User: What chemical problem does this site on the Bacillus YppE family protein pose?

Expert: It mixes exposed aromatic rings with charged side chains across helices and loops, so a binder must cover greasy surface while accommodating polar groups. Every structure and change in binding here is computed, not measured.

User: The target is: MDNNQLYLDTKQLIQYNQKLSEIFTQIKTANEPADFFGVVKPTADEIWQVLDRWKPQVLDWIKIEKPKYFHPNQIESTCENIQAVSVQAFFPDTKEKRFKELIRSNKYIFDTLIELLEKQEKSQ

The starting 68-residue minibinder is: NKKKKKKKDDDDDDDDADISEEGLEKFAEANFEMYVKRNGYDPNDPKTREEFERKFGGFMRKFSRFLQ

Co-folded model of the target and the binder:
């Protein structure tokens, strides 16, 4: 029941993950260097701050709830992937196929966690 | 075996960068121009570029592992 912050942070990460995909499309189209101090740095810092709060919460939740298809190694990979795409989105020569695969993988993990948390909420 | 032996005696990596060094230079120079324009600095003052490189370089080291 006290998973409200985990739920909110997961929703926020979903929004950031989607925004990064949109940013990458714009960056590829413009094919111009991104504004580092005005955009790249603030964006990465904001996302990484949420991620630092999210990771221990979800790992603790997994330890308690022991979900069947939701493992700590997937969380570790997702954290690394989010950090990577939060920087890579701003460079036109980022390999698009790999970038999109990371975005999709992140979304799957976040969506799965949201469904599990909402299911628990209804069980009360 | 996934391990590949490196040929340390080859000096042919001037254009073999996994990350475009040219791309990073282009990014840095464009951002120097933005930095100058945003703040109204004098681009010909050596202190302007020195401070930019300190701020920019510090953060780019943090990011470099994600740029491959």
């Amino acid at each position: 029941m006290d998973n409200n912050q985990l739920y909110l942070d997961t929703k926020q990460l979903i929004q950031y993950n989607q925004k990064l995909s949109e940013i990458f499309t714009q960056i590829k189209t413009a094919n111009e260097p991104a504004d580092f101090f005005g955009v790249v740095k603030p964006t990465a810092d904001e996302i990484w701050q949420v991620l630092d709060r999210w990771k221990p919460q979800v790992l603790d939740w997994i330890k308690i709830e022991k979900p069947k298809y939701f493992h700590p190694n997937q969380i570790e990979s997702t954290c690394e992937n989010i950090q990577a795409v939060s920087v890579q989105a701003f460079f036109p020569d980022t390999k698009e196929k790999r970038f999109k695969e990371l975005i999709r993988s992140n979304k799957y993990i976040f969506d799965t966690l949201i469904e599990l948390l909402e299911k628990q909420e209804k069980s009360q | 075996n996934k391990k590949k032996k490196k040929k340390k005696d080859d000096d042919d990596d001037d254009d073999d960068a996994d990350i475009s060094e040219e791309g990073l230079e282009k990014f840095a120079e464009a951002n120097f121009e933005m930095y100058v324009k945003r703040n109204g600095y004098d681009p010909n003052d050596p202190k302007t570029r020195e401070e930019f490189e300190r701020k920019f370089g510090g953060f780019m080291r943090k990011f470099s592992r994600f740029l491959q």

The first candidate changes binder Asp12 to Ala and Phe63 to Tyr. Asp12 has no steady contact; Phe63, in helix 3, packs against target Ala44, Trp48 and Val87. Is this positive, negative or null for affinity?

Expert: Positive, by prediction, so it becomes the running best. Tyr63 keeps that packing, reaches target Phe36 and hydrogen-bonds to Asp45, while binder Lys62 gains a salt bridge to Asp45. Ala12 touches nothing, making the hydroxyl the likelier cause, though it is not isolated.

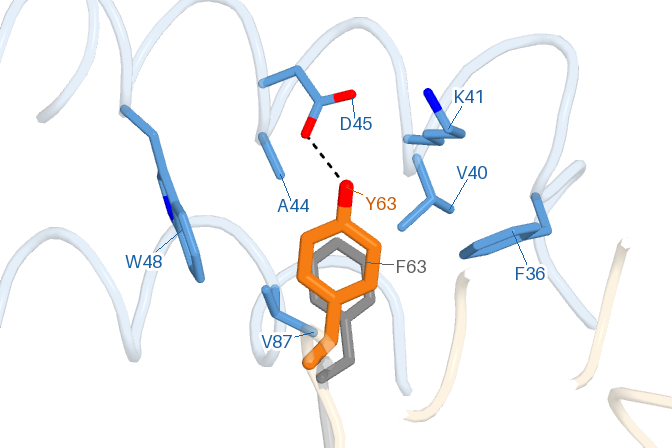
Binder Phe63 to Tyr, old side chain gray and new orange, with target residues including Asp45 and Trp48 in blue. The close-ups each come from a single predicted structure, whose polar contacts are dashed; the text goes by what most predictions agree on, which may be fewer bonds.

User: Should Asn31 to Thr with Phe66 to Tyr go into affinity maturation? Asn31, in helix 2, hydrogen-bonds to the backbone of target Ala34 and Phe36; Phe66 lies against target Trp48, Gln83 and Ala84.

Expert: No; predicted binding falls sharply. Tyr66 adds hydrogen bonds to target Glu80 and Gln83, but Thr31 loses its backbone bonds, which plausibly anchor that loop.

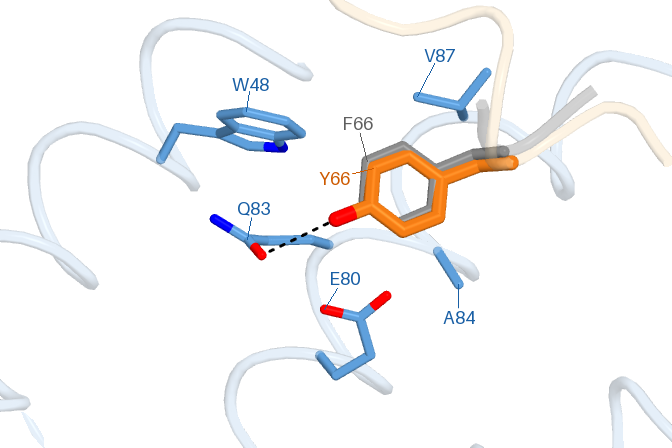
Binder Phe66 to Tyr beside target Trp48, Glu80 and Gln83.

User: Do Lys55 to Leu and Tyr63 to Leu make a better or worse binder? Lys55 touches target Phe37; Tyr63 bonds to target Asp45.

Expert: Worse, as modelled. Leu55 still touches Phe37, while Leu63 retains only target Trp48 and Val87. Lost reach at 63 may contribute, but the effects are not separated.

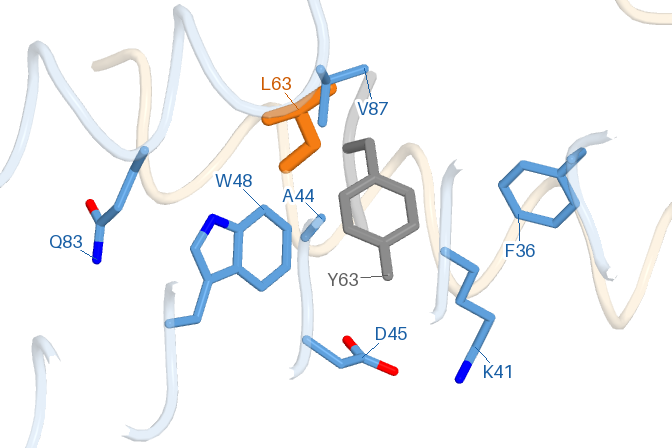
Binder Tyr63 to Leu near target Asp45, Trp48 and Val87.

User: Rate Ile19 to Asn with Lys62 to Tyr. Loop residue Ile19 rests on target Phe91, Asp93 and Thr94; Lys62 contacts target Asp45 and Trp48.

Expert: Null, most likely, so the running best stands. Asn19 only grazes Asp93, and Tyr62 keeps Trp48 without the salt bridge. The contacts don't explain why these losses are tolerated.

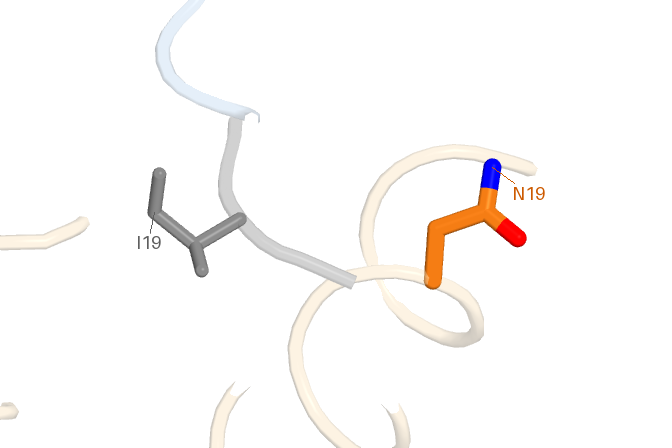
Binder Ile19 to Asn, old binder overlaid on the new pose, with no target residue close enough to draw.

User: Should Asn31 to Tyr with Arg65 to Lys advance? Asn31 holds the target's loop backbone, and Arg65 pairs with target Glu80.

Expert: No; expected binding is far weaker. The pose shifts, Tyr31 lies against target Pro33 and Phe91, and Lys65 has no steady partner. The ring probably cannot fit where the amide bonded.

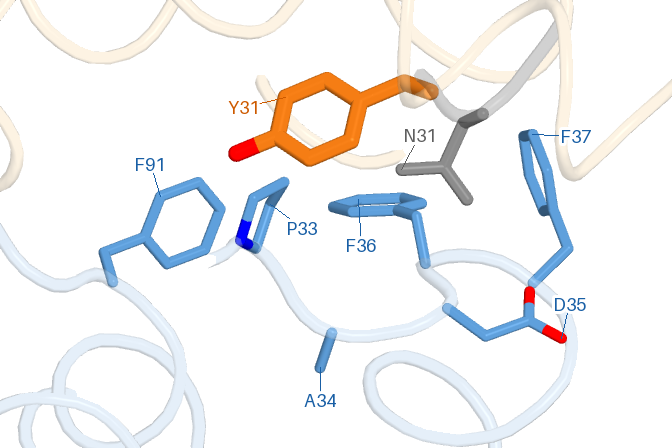
Binder Asn31 to Tyr near target Pro33, Phe36 and Phe91.

User: Better or worse with Phe52 to Leu and Lys62 to His? Phe52 starts out against target Phe37; Lys62 pairs with target Asp45.

Expert: Much worse, by prediction. Leu52 touches Phe37 and His62 touches target Trp48, but the salt bridges from binder positions 62 and 65 vanish. The Tyr62 candidate loses both harmlessly, so they don't explain this drop.

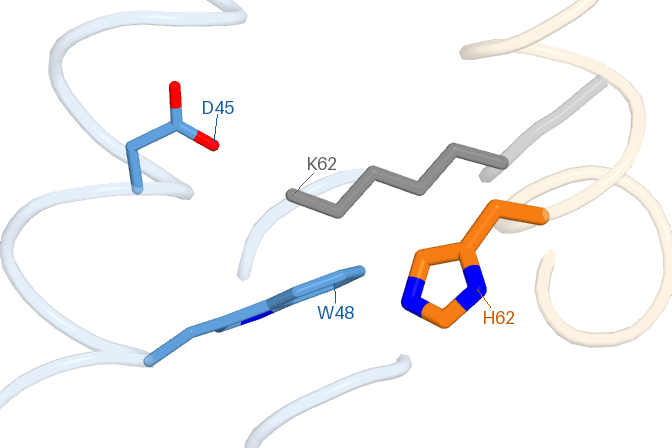
Binder Lys62 to His beside target Asp45 and Trp48.

User: Rate Tyr63 to Val with Leu67 to Ile. Tyr63 reaches from target Phe36 to Trp48; Leu67 covers target Val87 and Phe91.

Expert: Probably null, and not kept. Val63 retains only Trp48 and Val87, and Ile67 only Val87. The Asp45 hydrogen bond thus appears dispensable here, and the contacts don't show why this fares better than the Leu63 candidate.

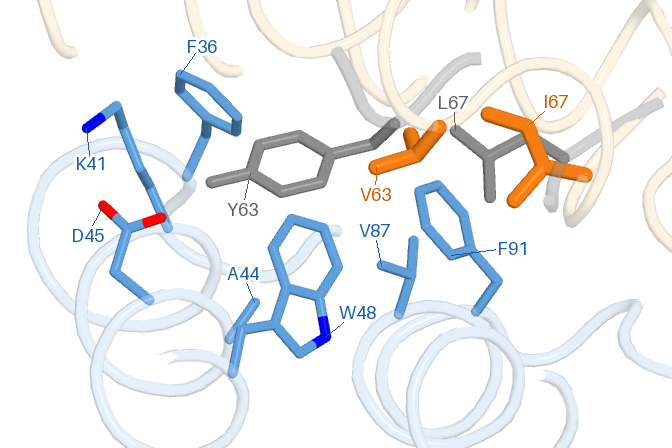
Binder Tyr63 to Val and Leu67 to Ile near target Trp48, Val87 and Phe91.

User: Should Arg38 to Pro with Phe66 to Tyr advance? Arg38 forms a salt bridge with target Asp35; Phe66 packs against target Trp48.

Expert: No; it seems to undermine binding. Tyr66 hydrogen-bonds to target Gln83, but Pro38 makes no lasting contact and binder Arg65 releases Glu80. Proline removes the charge and may also distort helix 2.

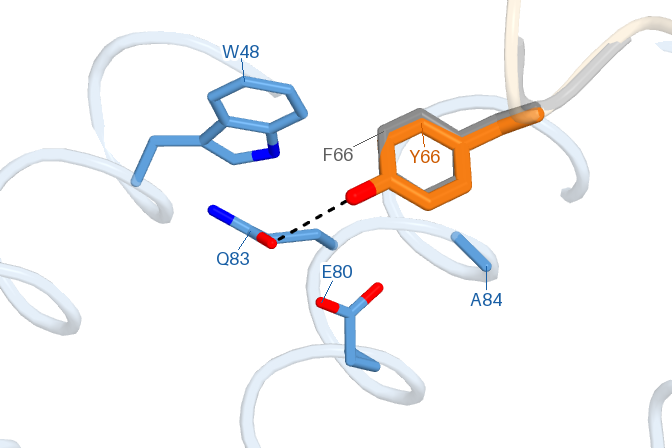
Binder Phe66 to Tyr near target Trp48, Gln83 and Ala84.

User: Better or worse with Lys62 to Gln and Tyr63 to Ser? Both currently contact target Asp45 and Trp48.

Expert: Worse, as computed. Gln62 loses steady contact, and Ser63 merely brushes target Trp48 and Val87. Stripping both side chains probably leaves this hydrophobic patch poorly covered.

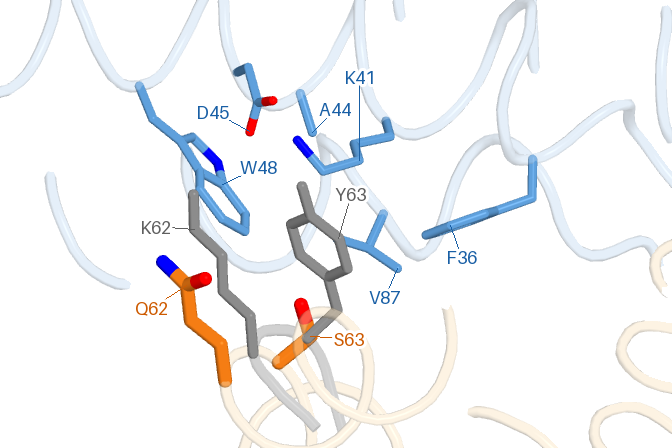
Binder Lys62 to Gln and Tyr63 to Ser near target Asp45 and Trp48.

User: Rate Glu21 to Ala with Phe59 to His. Glu21 has no steady partner; Phe59 lies against target Phe36, Phe37 and Lys41.

Expert: Positive, most likely, and this becomes the running best. His59 keeps the same neighbours and Ala21 gains none, so contacts don't explain it. A more polar ring might suit this partly charged spot, or alanine might stabilize helix 2.

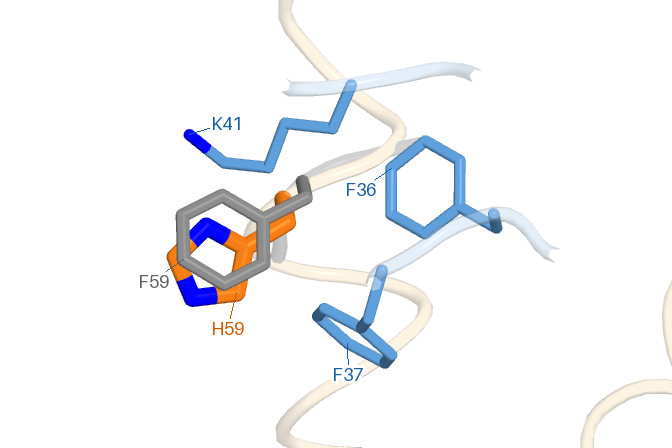
Binder Phe59 to His beside target Phe36, Phe37 and Lys41.

User: Should Arg38 to Lys with Lys55 to Leu advance? Arg38 pairs with target Asp35; Lys55 now only grazes target Phe37.

Expert: Yes; predicted binding improves, and both join the running best. Lys38 preserves the salt bridge and Leu55 still only grazes Phe37, leaving the gain unexplained. It does suggest that Leu55 is not what hurts the Leu63 candidate.

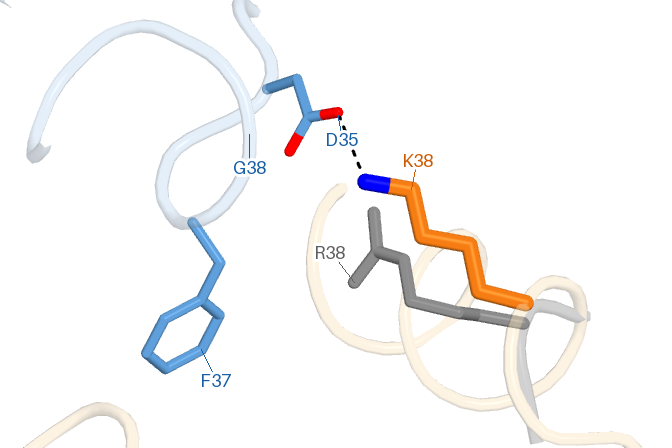
Binder Arg38 to Lys beside target Asp35 and Phe37.

User: Better or worse with Ala30 to Gly and Phe66 to Ala? Ala30 touches target Pro33; Phe66 covers target Trp48, Gln83 and Ala84, and its backbone bonds to Gln88.

Expert: Neither; modelled binding stays comparable, and nothing is kept. Gly30 hardly reaches Pro33, while Ala66 touches target Val87 and retains the backbone bond. The ring seems less necessary than its packing suggests.

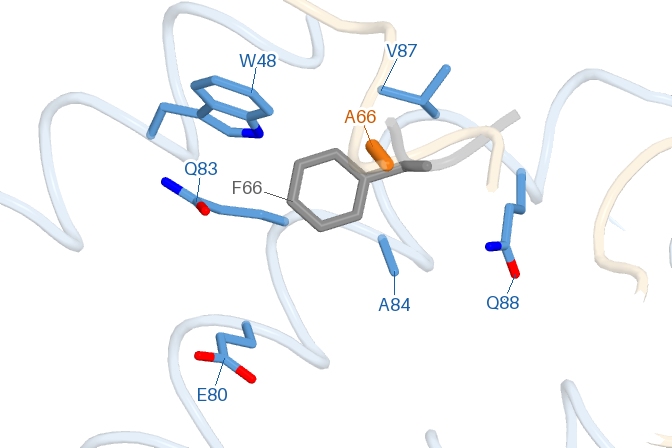
Binder Phe66 to Ala near target Trp48, Val87 and Gln88.

User: Rate Gly23 to Arg with Phe66 to Ala. Gly23 skims target Asp93; Phe66 again starts against target Trp48.

Expert: Negative, by prediction. Ala66 behaves as before. Arg23 gains a salt bridge to Asp93, a hydrogen bond to target Thr94 and packing with Phe91, but binder Ile19 loses all three partners. Since Ala66 is tolerated alongside Gly30, crowding by arginine is the likelier cause.

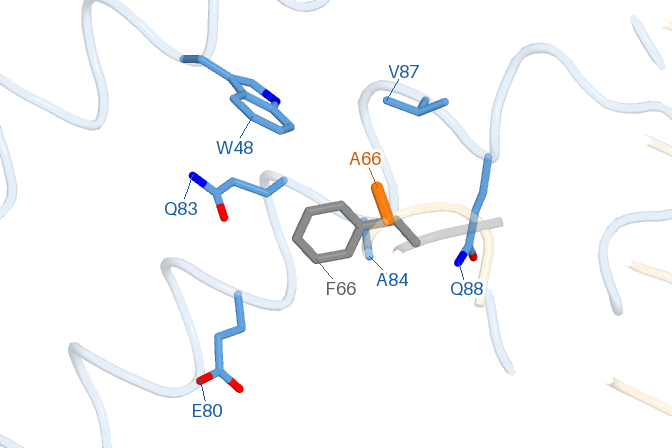
Binder Phe66 to Ala beside target Trp48, Gln83 and Val87.

User: Should Met34 to Ile with Arg49 to Gln advance? Met34 rests against target Asp35; Arg49 has no steady contact.

Expert: Optional; binding seems unaffected, and the running best stays. Ile34 makes the same contact and Gln49 makes none, so neither original side chain appears specifically needed.

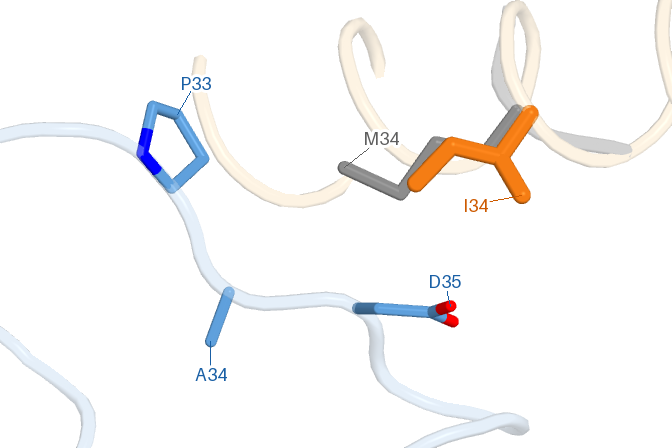
Binder Met34 to Ile near target Pro33, Ala34 and Asp35.

User: Better or worse with Asn31 to Gln and Phe56 to Met? Asn31 bonds to the target's loop backbone; Phe56 packs against target Phe36 and Phe37.

Expert: Worse, as modelled. Both replacements keep those contacts, though binder Phe27 slips off target Ala34. The longer amide may nudge helix 2, or methionine may fit the rings less snugly.

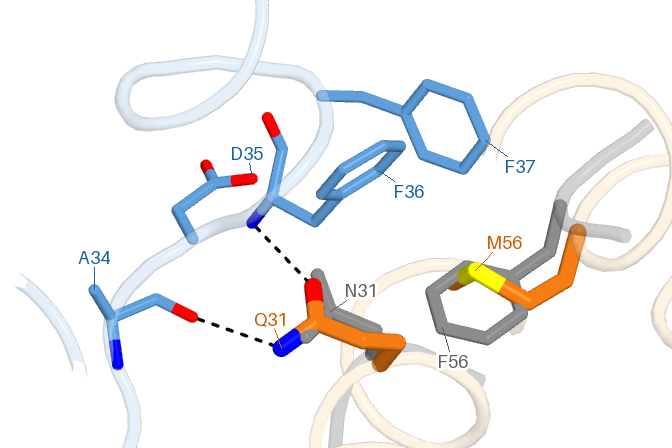
Binder Asn31 to Gln and Phe56 to Met near target Ala34, Phe36 and Phe37.

User: Rate Asn31 to Gly with Lys38 to Gln. Asn31 bonds to target Ala34 and Phe36, and Lys38 pairs with the intervening Asp35.

Expert: Strongly negative, by prediction. No reliable bound arrangement emerges, so new contacts cannot be described. Removing both polar attachments to that loop is a plausible cause.

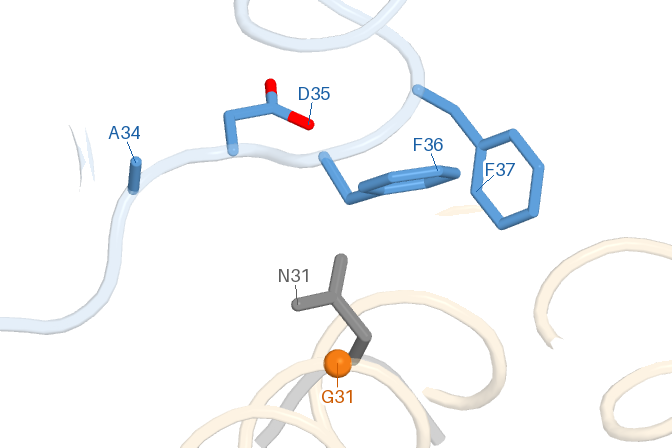
Binder Asn31 to Gly near target Ala34, Asp35 and Phe36.

User: Should Asp15 to Ala with Asp18 to Lys advance? In the binder's loop, Asp15 grazes target Arg98 and Asp18 touches target Lys95.

Expert: Optional; expected binding is similar, so neither is kept. Ala15 still grazes Arg98, and Lys18 loses steady contact. These peripheral charges probably contribute little.

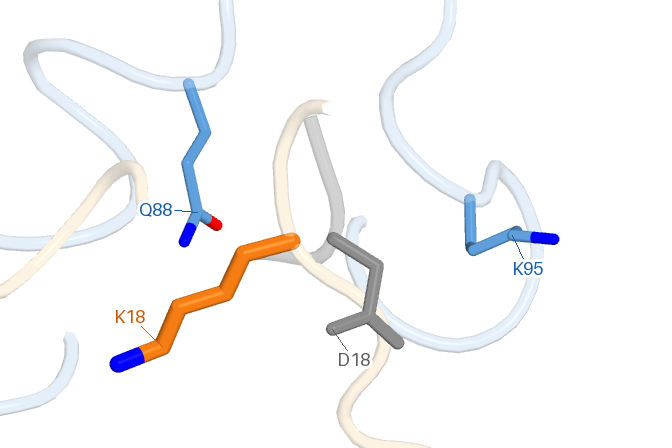
Binder Asp18 to Lys near target Gln88 and Lys95.

User: Better or worse with Asp11 to Gln and Leu24 to Tyr? Asp11, in helix 1, has no steady partner; Leu24 brushes target Phe91.

Expert: Neither, as computed, and the running best holds. Neither replacement keeps a lasting contact, suggesting both lie outside the interface's core.

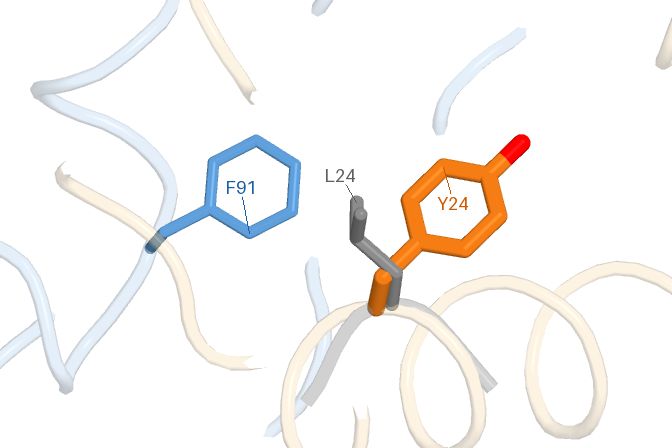
Binder Leu24 to Tyr near target Phe91.

User: Rate Asp18 to Glu with Met34 to Leu. Asp18 touches target Lys95, and Met34 touches target Asp35.

Expert: Null, most likely, and not adopted. Glu18 only skims Lys95 and its neighbours, while Leu34 keeps the Asp35 contact. Both conservative substitutions seem to fall at tolerant positions.

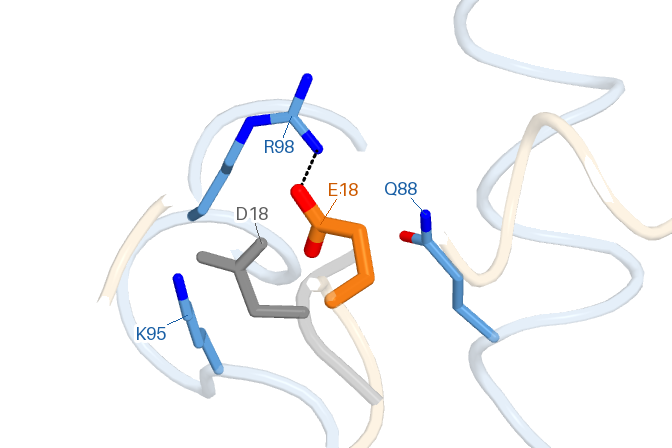
Binder Asp18 to Glu near target Gln88, Lys95 and Arg98.

User: Which design is best overall?

Expert: The one carrying Asp12 to Ala, Glu21 to Ala, Arg38 to Lys, Lys55 to Leu, Phe59 to His and Phe63 to Tyr. It is predicted to bind far better than the start, with a confidently modelled interface.

Its sequence is: NKKKKKKKDDDADDDDADISAEGLEKFAEANFEMYVKKNGYDPNDPKTREEFERLFGGHMRKYSRFLQ

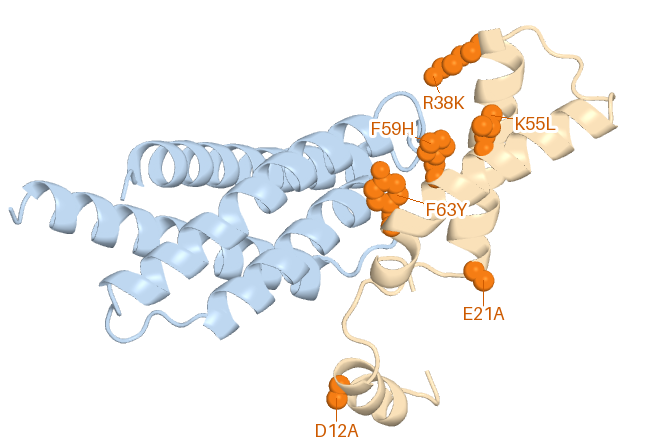
The final complex, target pale blue and binder pale orange, with side chains that differ from the start as orange spheres.

User: What does this target want from a binder?

Expert: The predictions favor holding the target's Ala34 to Phe37 loop with a short amide, Asn31, and a positive charge at binder position 38 for Asp35. Every candidate replacing Asn31 fares worse, although each carries another substitution.

They also favor binder Phe27, Phe56, His59 and Met60 around target Phe36, and Tyr63 covering Trp48 and Val87 while bonding to Asp45. Valine at 63 is tolerated alongside Ile67, but the leucine and serine candidates decline. Binder positions 15, 18 and 34 look permissive, and 66 accepts alanine in one pairing.

They disfavor proline at 38, arginine at 23, and Leu52 combined with His62. New polar bonds alone are a poor guide: the Arg23 and Tyr66 candidates gain them and still lose predicted affinity.